# Substitutions in a minibinder against an Anaerobranca CRISPR-associated protein

The target was a CRISPR-associated protein from Anaerobranca, possibly a single domain of it.

Target sequence: MKGLVILSHKLTDEQVEELQIRFNVKEILYLPDELQRIWSNIDPLGELPIEKLQKILDWIEGEKGEEIVVIAQGDFGATCYIVDYCFKKGYKALYATSKRQVKEEIVNGEVITTRVFKHVNFRLYRSWEVKN

Starting binder: SELEELLEQLEEAEDADELIDFIDDFKDFLEDQGMPDLNRMSVQLPDGKPKIFESFDEIKDYLKENPSKEEFERFKKKFQIRIKLLTKFYFNQ

The two are predicted to dock like this:
């Protein structure tokens, strides 16, 4: 199983371990630099840049082996586009869930309160059948 | 539970021989659970890029070569993460 990572950042050690034990991922592949810049810099002006996103889809097709799983998060529209492609091709697609936590630290004798996001797990994107 | 006992054994391991004993017990546990494919592990060693171990036997062979204290702690941490995740996803009390 290859894990194709379409994120704005690299996976943590915990996230890599989870992909291995839950989804049998043996190889992690990140976007090449050019494609990473596209993904990290989706223009908020105008329409979704389908032509640029096609380069990412071409990368997915070029890297697929016997089995792949795609980890996709970022711009909501771009993410929906990637996930819809995965559904049409029969590829598994995942996202990471997180939990807000309040962290208190003492810095120079003062209590500083921050919000941090802790990874919880990966979850499958699903195409749900609407009943009724 | 056996996974809790394994975590305790791992946390108490202070040298390579004790960690090897843990790895043997953990391998047996995984085989008993039908999870032998979890023997592969990637470990970030202090002197370079991550090293991929294709089996626990390879890890044990590495540990027999007198690892540094930093290397020992990195192996221990990686196994702790794996046990934490197995507990979280497969073996709740």
């Amino acid at each position: 199983m290859k894990g194709l990572v379409i994120l704005s950042h690299k996976l943590t050690d915990e996230q890599v371990e989870e992909l291995q034990i839950r989804f049998n991922v043996k190889e992690i592949l990140y976007l090449p630099d050019e494609l990473q810049r596209i993904w990290s810099n989706i223009d908020p002006l105008g329409e979704l840049p389908i032509e640029k996103l096609q380069k990412i889809l071409d990368w997915i097709e070029g890297e697929k082996g016997e089995e792949i799983v795609v980890i996709a998060q970022g711009d909501f529209g771009a993410t929906c586009y990637i996930v819809d492609y995965c559904f049409k091709k029969g590829y598994k697609a995942l996202y990471a869930t997180s939990k807000r936590q309040v962290k208190e630290e003492i810095v120079n004798g003062e209590v500083i309160t921050t919000r941090v996001f802790k990874h919880v797990n990966f979850r499958l994107y699903r195409s749900w059948e609407v009943k009724n | 539970s056996e996974l809790e006992e394994l975590l305790e054994q791992l946390e108490e391991a202070e040298d390579a021989d004790e960690l090897i004993d843990f790895i043997d017990d953990f391998k047996d546990f995984l085989e008993d659970q039908g999870m032998p494919d979890l023997n592969r592990m990637s470990v970030q060693l202090p002197d370079g890029k991550p090293k991929i171990f294709e089996s626990f036997d390879e890890i044990k062979d590495y540990l027999k070569e007198n690892p540094s204290k930093e290397e020992f702690e990195r192996f221990k941490k990686k196994f702790q993460i794996r046990i934490k995740l197995l507990t979280k996803f497969y073996f709740n009390q």

All structures and binding outcomes here are computed predictions, not measurements.

## Design 1: I81L

Following I81L, predicted binding to the target was enhanced. In the binder's fourth helix, Ile81 had rested against target Glu17, whereas leucine also reached Asp13 and Glu14. Nearby, binder Lys88 gained a salt bridge to target Glu14, although binder Arg40 lost a backbone hydrogen bond to target Gln20. The wider coverage of this acidic helix may explain the gain. This design became the incumbent.

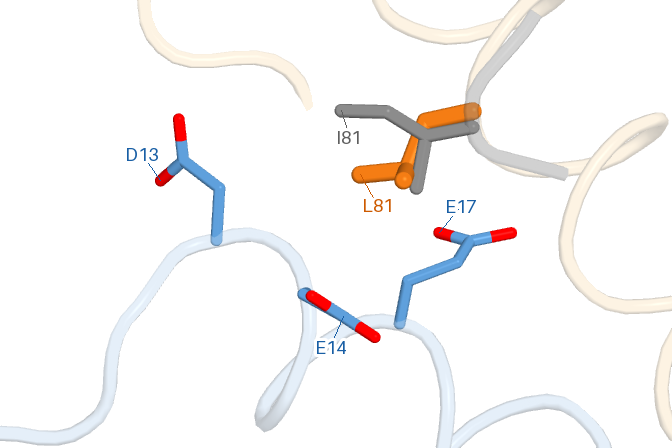
I81L beside target Asp13, Glu14 and Glu17, with the old side chain gray, the new one orange and target residues blue. Each close-up shows one of several predicted models, with close polar atoms joined by dashes; the text follows the consensus of the predictions, so the two can differ.

## Design 2: R40S and F89Y

The variant carrying R40S and F89Y was predicted to preserve affinity. In a binder loop, serine gave up arginine's hydrogen bond to the backbone of target Lys26 and only grazed that residue. In helix 4, tyrosine kept phenylalanine's contacts with target Glu18, Arg22 and Asn121, adding hydrogen bonds to Glu18 and the Val120 backbone. Their separate effects could not be told apart, and neither was kept.

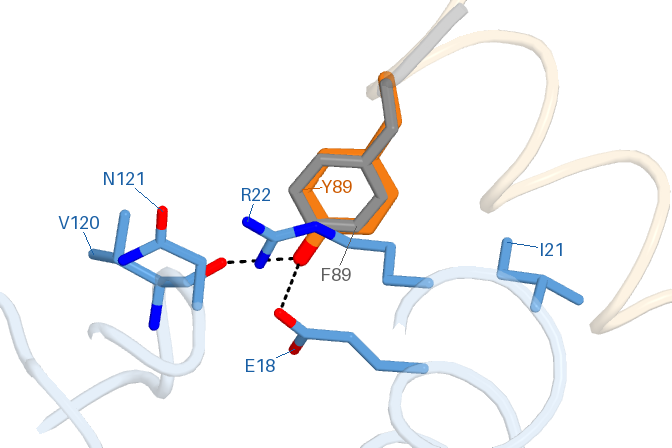
F89Y with target Glu18, Ile21, Arg22, Val120 and Asn121.

## Design 3: K88R

With K88R, modelled affinity was neither raised nor lowered relative to the incumbent. From helix 4, either side chain formed a salt bridge with target Glu14 and a hydrogen bond to the Val120 backbone. A long, positively charged donor seemed to serve in either form, and lysine stayed.

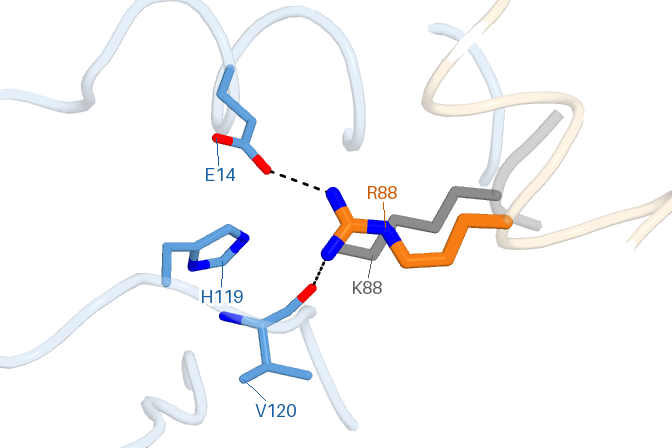
K88R with target Glu14, His119 and Val120.

## Design 4: R82H

The R82H variant was predicted to be a far worse binder than the incumbent. Arg82, in helix 4, had lain against target Glu17 and Ile21, pairing its charge with Glu17 and hydrogen bonding to Gln20. Histidine yielded no reliable model of the complex. Being shorter and mostly neutral, it probably could not span these partners, so arginine was retained.

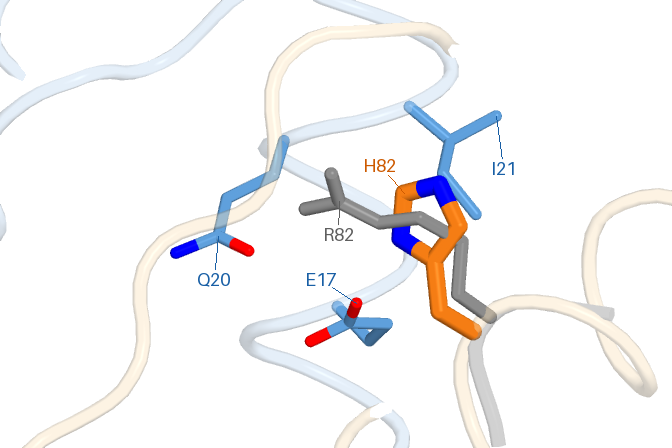
R82H with target Glu17, Gln20 and Ile21.

## Design 5: L85R

Following L85R, computed binding fell sharply. Leu85, one turn further along the binder helix, had nestled among target Glu14, Glu17 and Glu18. Arginine might seem a natural partner for them, but the binder could no longer be placed with confidence. Leucine probably fitted against the glutamates' hydrocarbon stems, where a long, charged group would be hard to bury. It remained in place.

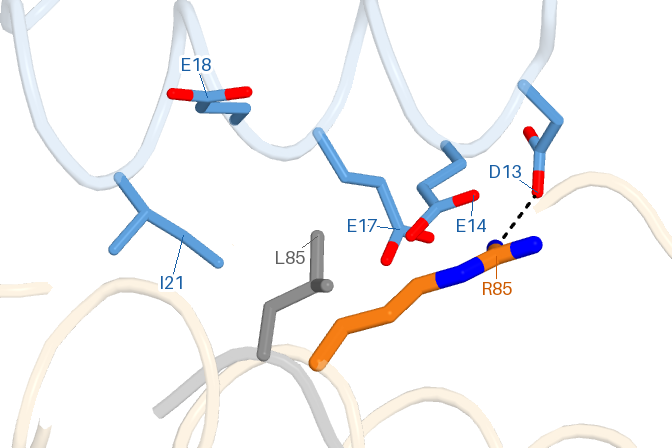
L85R with target Asp13, Glu14, Glu17, Glu18 and Ile21.

## Design 6: K78R

Variant K78R came out as affinity-preserving in the prediction. Arginine reproduced the salt bridge that lysine had made from helix 4 to target Glu17, while binder Arg82 lost contact with target Ile21. The exchange offered no evident advantage and was not adopted.

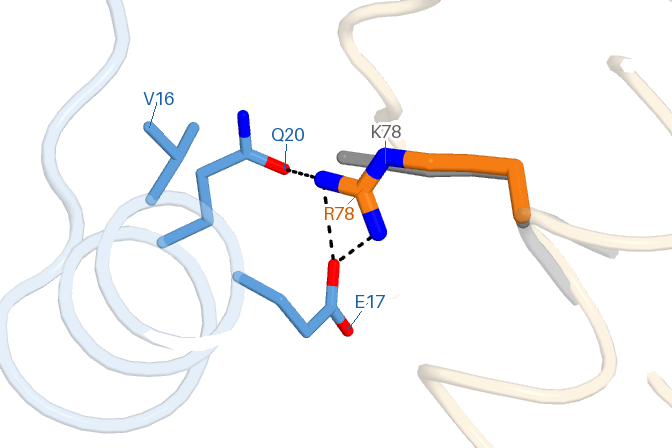
K78R with target Val16, Glu17 and Gln20.

## Design 7: K78Q

Next came K78Q, which left predicted affinity about level with the incumbent's. A neutral hydrogen bond replaced the salt bridge to target Glu17, and binder Arg82 again drew away from target Ile21. Since lysine, arginine and glutamine all served, a polar partner for Glu17 appeared sufficient here, charged or not. Lysine was kept.

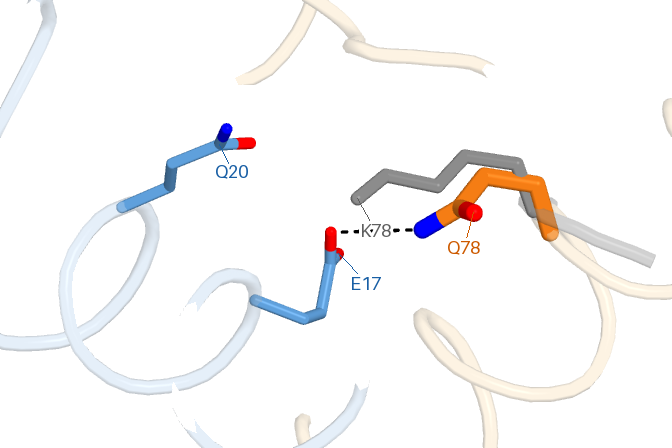
K78Q with target Glu17 and Gln20.

## Design 8: L86I

The L86I variant was modelled as a much poorer binder than the incumbent. Leu86, in helix 4, had only brushed target Ile21, yet its isomer gave no dependable binding arrangement. So light a contact does not explain the loss, though branching closer to the backbone may have disturbed the helix or the binder's own packing. Leucine stayed.

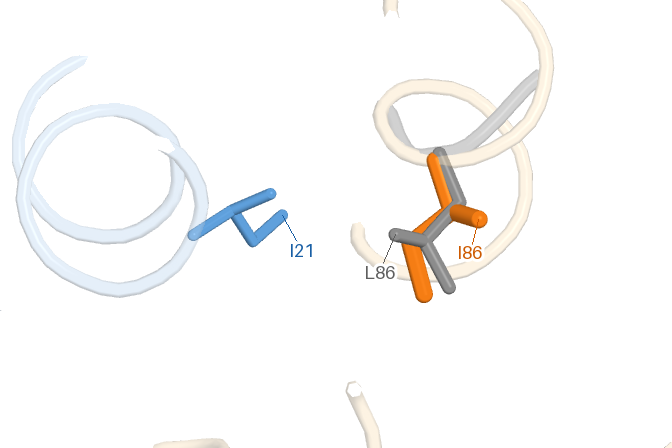
L86I beside target Ile21.

## Design 9: S42I

Following S42I, binding was predicted to strengthen. Ser42, on the binder's first strand, had scarcely reached target Gln20. Isoleucine settled against Val16, Gln20 and Ile28, and its backbone hydrogen bonded to Gln20. Branched hydrophobic residues suit strands, and this one probably covered a nonpolar patch between the target's helix and strand that serine had left open. The design became the incumbent.

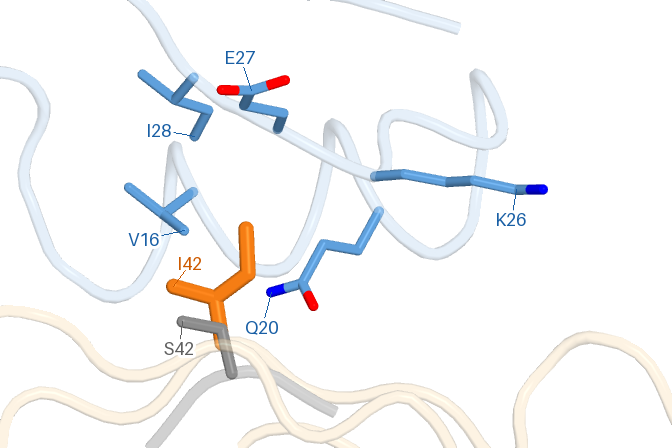
S42I with target Val16, Gln20, Lys26, Glu27 and Ile28.

## Design 10: R40S

On its own, R40S was predicted to be affinity-enhancing. In the incumbent, the loop's Arg40 lay against target Lys26, bringing like charges together. Serine removed that likely repulsion and hydrogen bonded to Lys26. In design 2 it had hardly engaged that residue, so its value may have depended on context, perhaps on the neighbouring binder Ile42. Ser40 was carried forward.

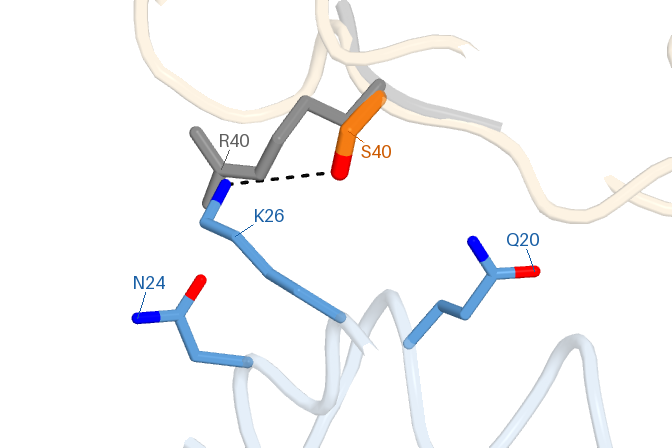
R40S with target Gln20, Asn24 and Lys26.

## Design 11: S40E

With S40E, computed affinity dropped far below the incumbent's. Glutamate replaced serine's hydrogen bond to target Lys26 with close contact and a salt bridge. However, binder Ile42 lost its backbone hydrogen bond to target Gln20, which binder Lys78 now engaged. Since serine had outperformed both arginine and glutamate, small size may have mattered more than charge complementarity. Serine remained.

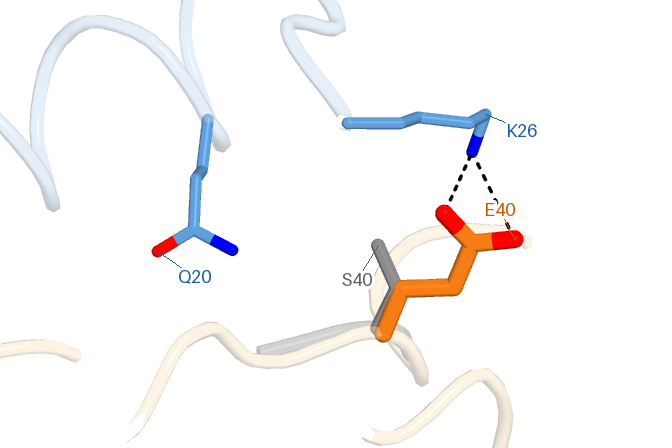
S40E with target Gln20 and Lys26.

## Design 12: P50Q

The P50Q variant was expected to bind about as well as the incumbent. Pro50, in a binder loop, had made no persistent contact with the target, and glutamine merely skimmed Ile28. The position seemed too peripheral to matter much, and proline was retained.

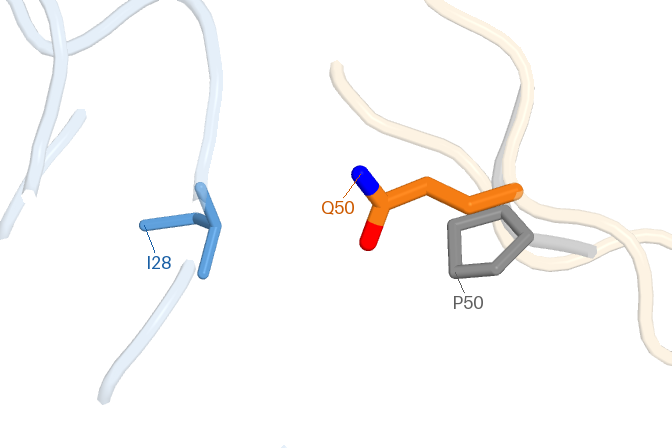
P50Q near target Ile28.

## Design 13: F89L

Following F89L, modelled binding was greatly reduced. Phe89 had extended from helix 4 across target Glu18, Arg22 and Asn121, but leucine reached only Arg22. Binder Leu85 shifted from target Glu14 to Ile21, and binder Tyr90 lost its hydrogen bond to the Ile21 backbone. A broad, flat ring apparently helped seat this end of the helix. The substitution was dropped.

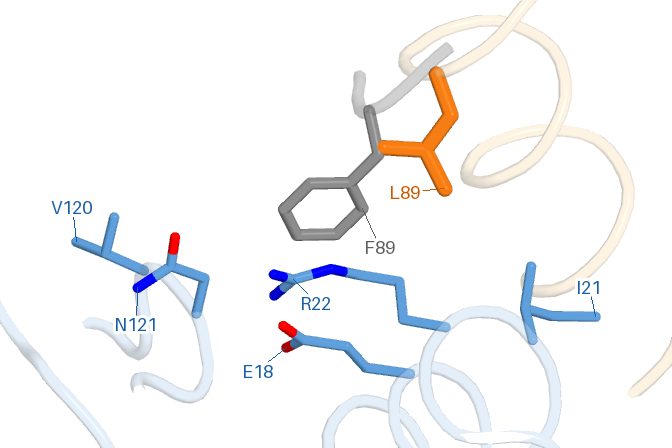
F89L with target Glu18, Ile21, Arg22, Val120 and Asn121.

## Design 14: D37N and L81I

The combination of D37N and L81I was predicted to be strongly affinity-lowering. Binder Asp37, in a loop, had made only glancing contact with target Lys26, while Leu81 in helix 4 had leaned on target Asp13. No trustworthy complex emerged with the pair. Those modest contacts did not explain the collapse, and neither substitution could be blamed alone. The incumbent stood.

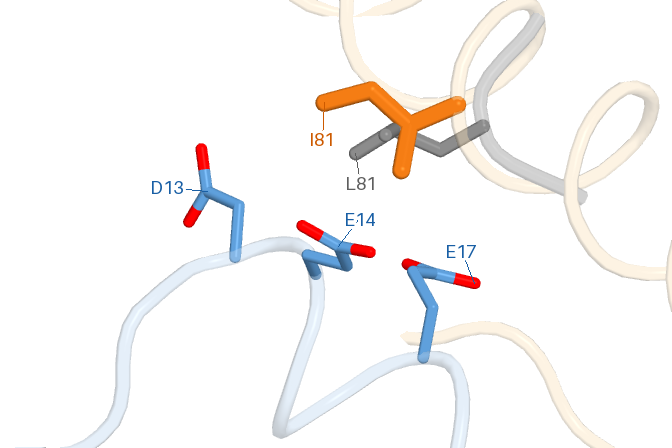
L81I with target Asp13, Glu14 and Glu17.

## Design 15: F89V

With F89V, predicted affinity was lowered substantially. Like leucine, valine held on to target Arg22 but lost Glu18 and Asn121, and binder Leu85 again moved from target Glu14 to Ile21. The matching results suggested that hydrophobicity alone could not replace the ring's reach. Phenylalanine was kept.

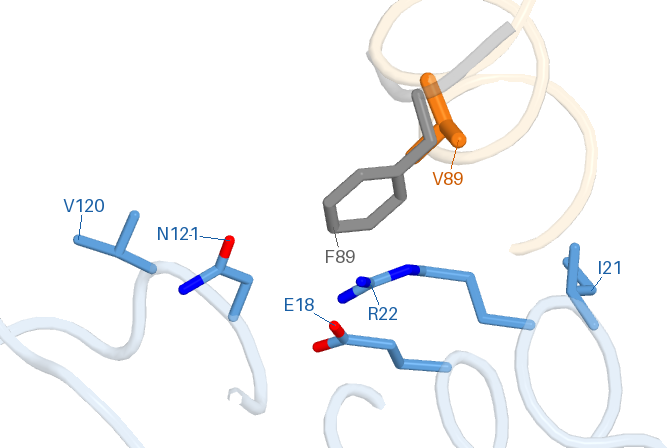
F89V with target Glu18, Ile21, Arg22, Val120 and Asn121.

## Design 16: L81I and F89Y

The variant with L81I and F89Y was predicted to be a better binder than the incumbent. Isoleucine touched target Glu17 as well as Asp13. Tyrosine kept its ring against target Glu18 and Arg22, losing Asn121 but hydrogen bonding to Glu18. Elsewhere, binder Asp37 gained a backbone hydrogen bond to target Lys26, and binder Ile42 and Lys78 gained contact with target Ile28 and Asp13, respectively.

Neither substitution could take sole credit. Leucine had beaten isoleucine in design 1, and tyrosine had been part of a neutral pair in design 2, so the benefit probably depended on the surrounding residues. Both were carried forward.

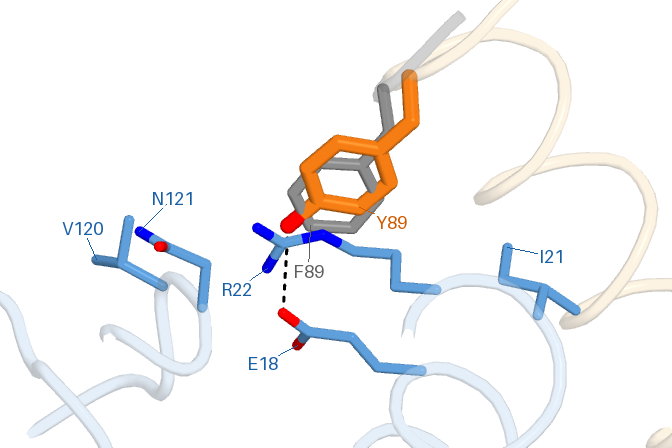
F89Y with target Glu18, Ile21, Arg22, Val120 and Asn121.

## Design 17: Q44N

Following Q44N, computed binding was essentially unaltered. Gln44, in a binder loop, had no lasting target contact, and the shorter amide only just met target Asp13. Binder Lys84 also came near the like-charged target Lys118, without evident net cost. Glutamine stayed.

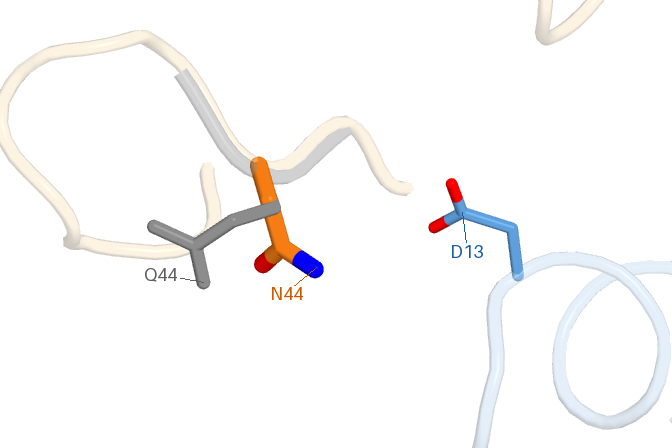
Q44N near target Asp13.

## Design 18: D37N and P50Q

Together, D37N and P50Q were modelled as affinity-preserving. Asn37 kept the hydrogen bond to target Lys26, which used the binder's backbone and so presumably needed no particular side chain. Gln50 lightly met target Ile28 and Tyr30, where proline had made no consistent contact. Binder Ile42 picked up target Lys26, while binder Lys78 lost a salt bridge to target Asp13. D37N was thus tolerated in this setting, unlike its pairing in design 14, but neither substitution was adopted.

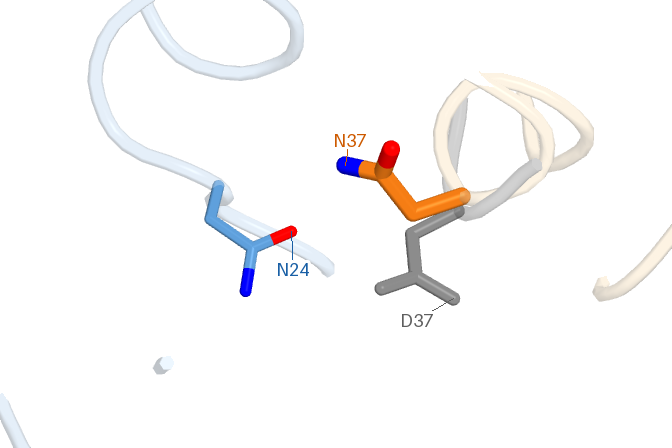
D37N near target Asn24.

## Design 19: R74K

With R74K, predicted affinity fell far below the incumbent's. Arg74, in helix 4, had formed a salt bridge with target Asp13. Lysine conserved the charge, yet gave no convincing model of the complex. Arginine's longer reach and forked guanidinium group may have been needed to engage the carboxylate, and it was retained.

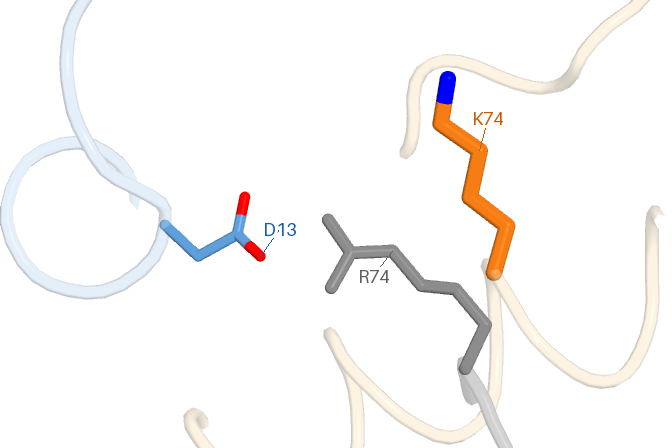
R74K beside target Asp13.

## What this target wants from a binder

The best overall was design 16, predicted to bind far better than the starting binder. It differed by R40S, S42I and F89Y, position 81 having returned to isoleucine.

Final binder: SELEELLEQLEEAEDADELIDFIDDFKDFLEDQGMPDLNSMIVQLPDGKPKIFESFDEIKDYLKENPSKEEFERFKKKFQIRIKLLTKYYFNQ

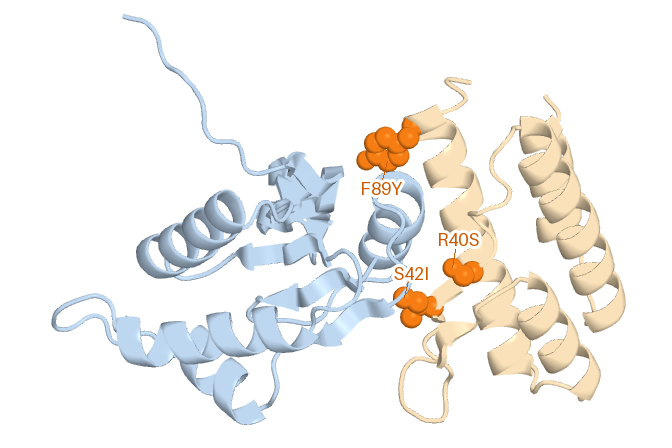
The final complex, with the target pale blue, the binder pale orange and side chains that differ from the start as orange spheres.

The predictions favored a helix laid along the target's acidic stretch from Asp13 to Glu18, with nonpolar residues at its centre and basic ones on its flanks. Binder Arg74 paired with target Asp13, and binder Arg82 with target Glu17 and Gln20. Leucine suited binder positions 85 and 86, both touching target Ile21, while position 81 took leucine or isoleucine according to context. Position 89 called for an aromatic ring against target Glu18 and Arg22. Position 78 accepted lysine, arginine or glutamine, and position 88 either basic residue.

Beside the helix, the models preferred a branched hydrophobe at binder position 42, covering target Val16 and Ile28, and a small polar residue at 40, facing target Lys26. Binder Leu38 and Tyr90 also engaged target Ile21, but were never varied. Loop positions 44 and 50 seemed to matter little.

The predictions argued against shortening Arg74 or Arg82, losing the ring at 89, or exchanging Leu86 for isoleucine. They also disfavored adding charge simply because an opposite charge lay nearby: arginine at 85 and glutamate at 40 both brought large losses in predicted binding.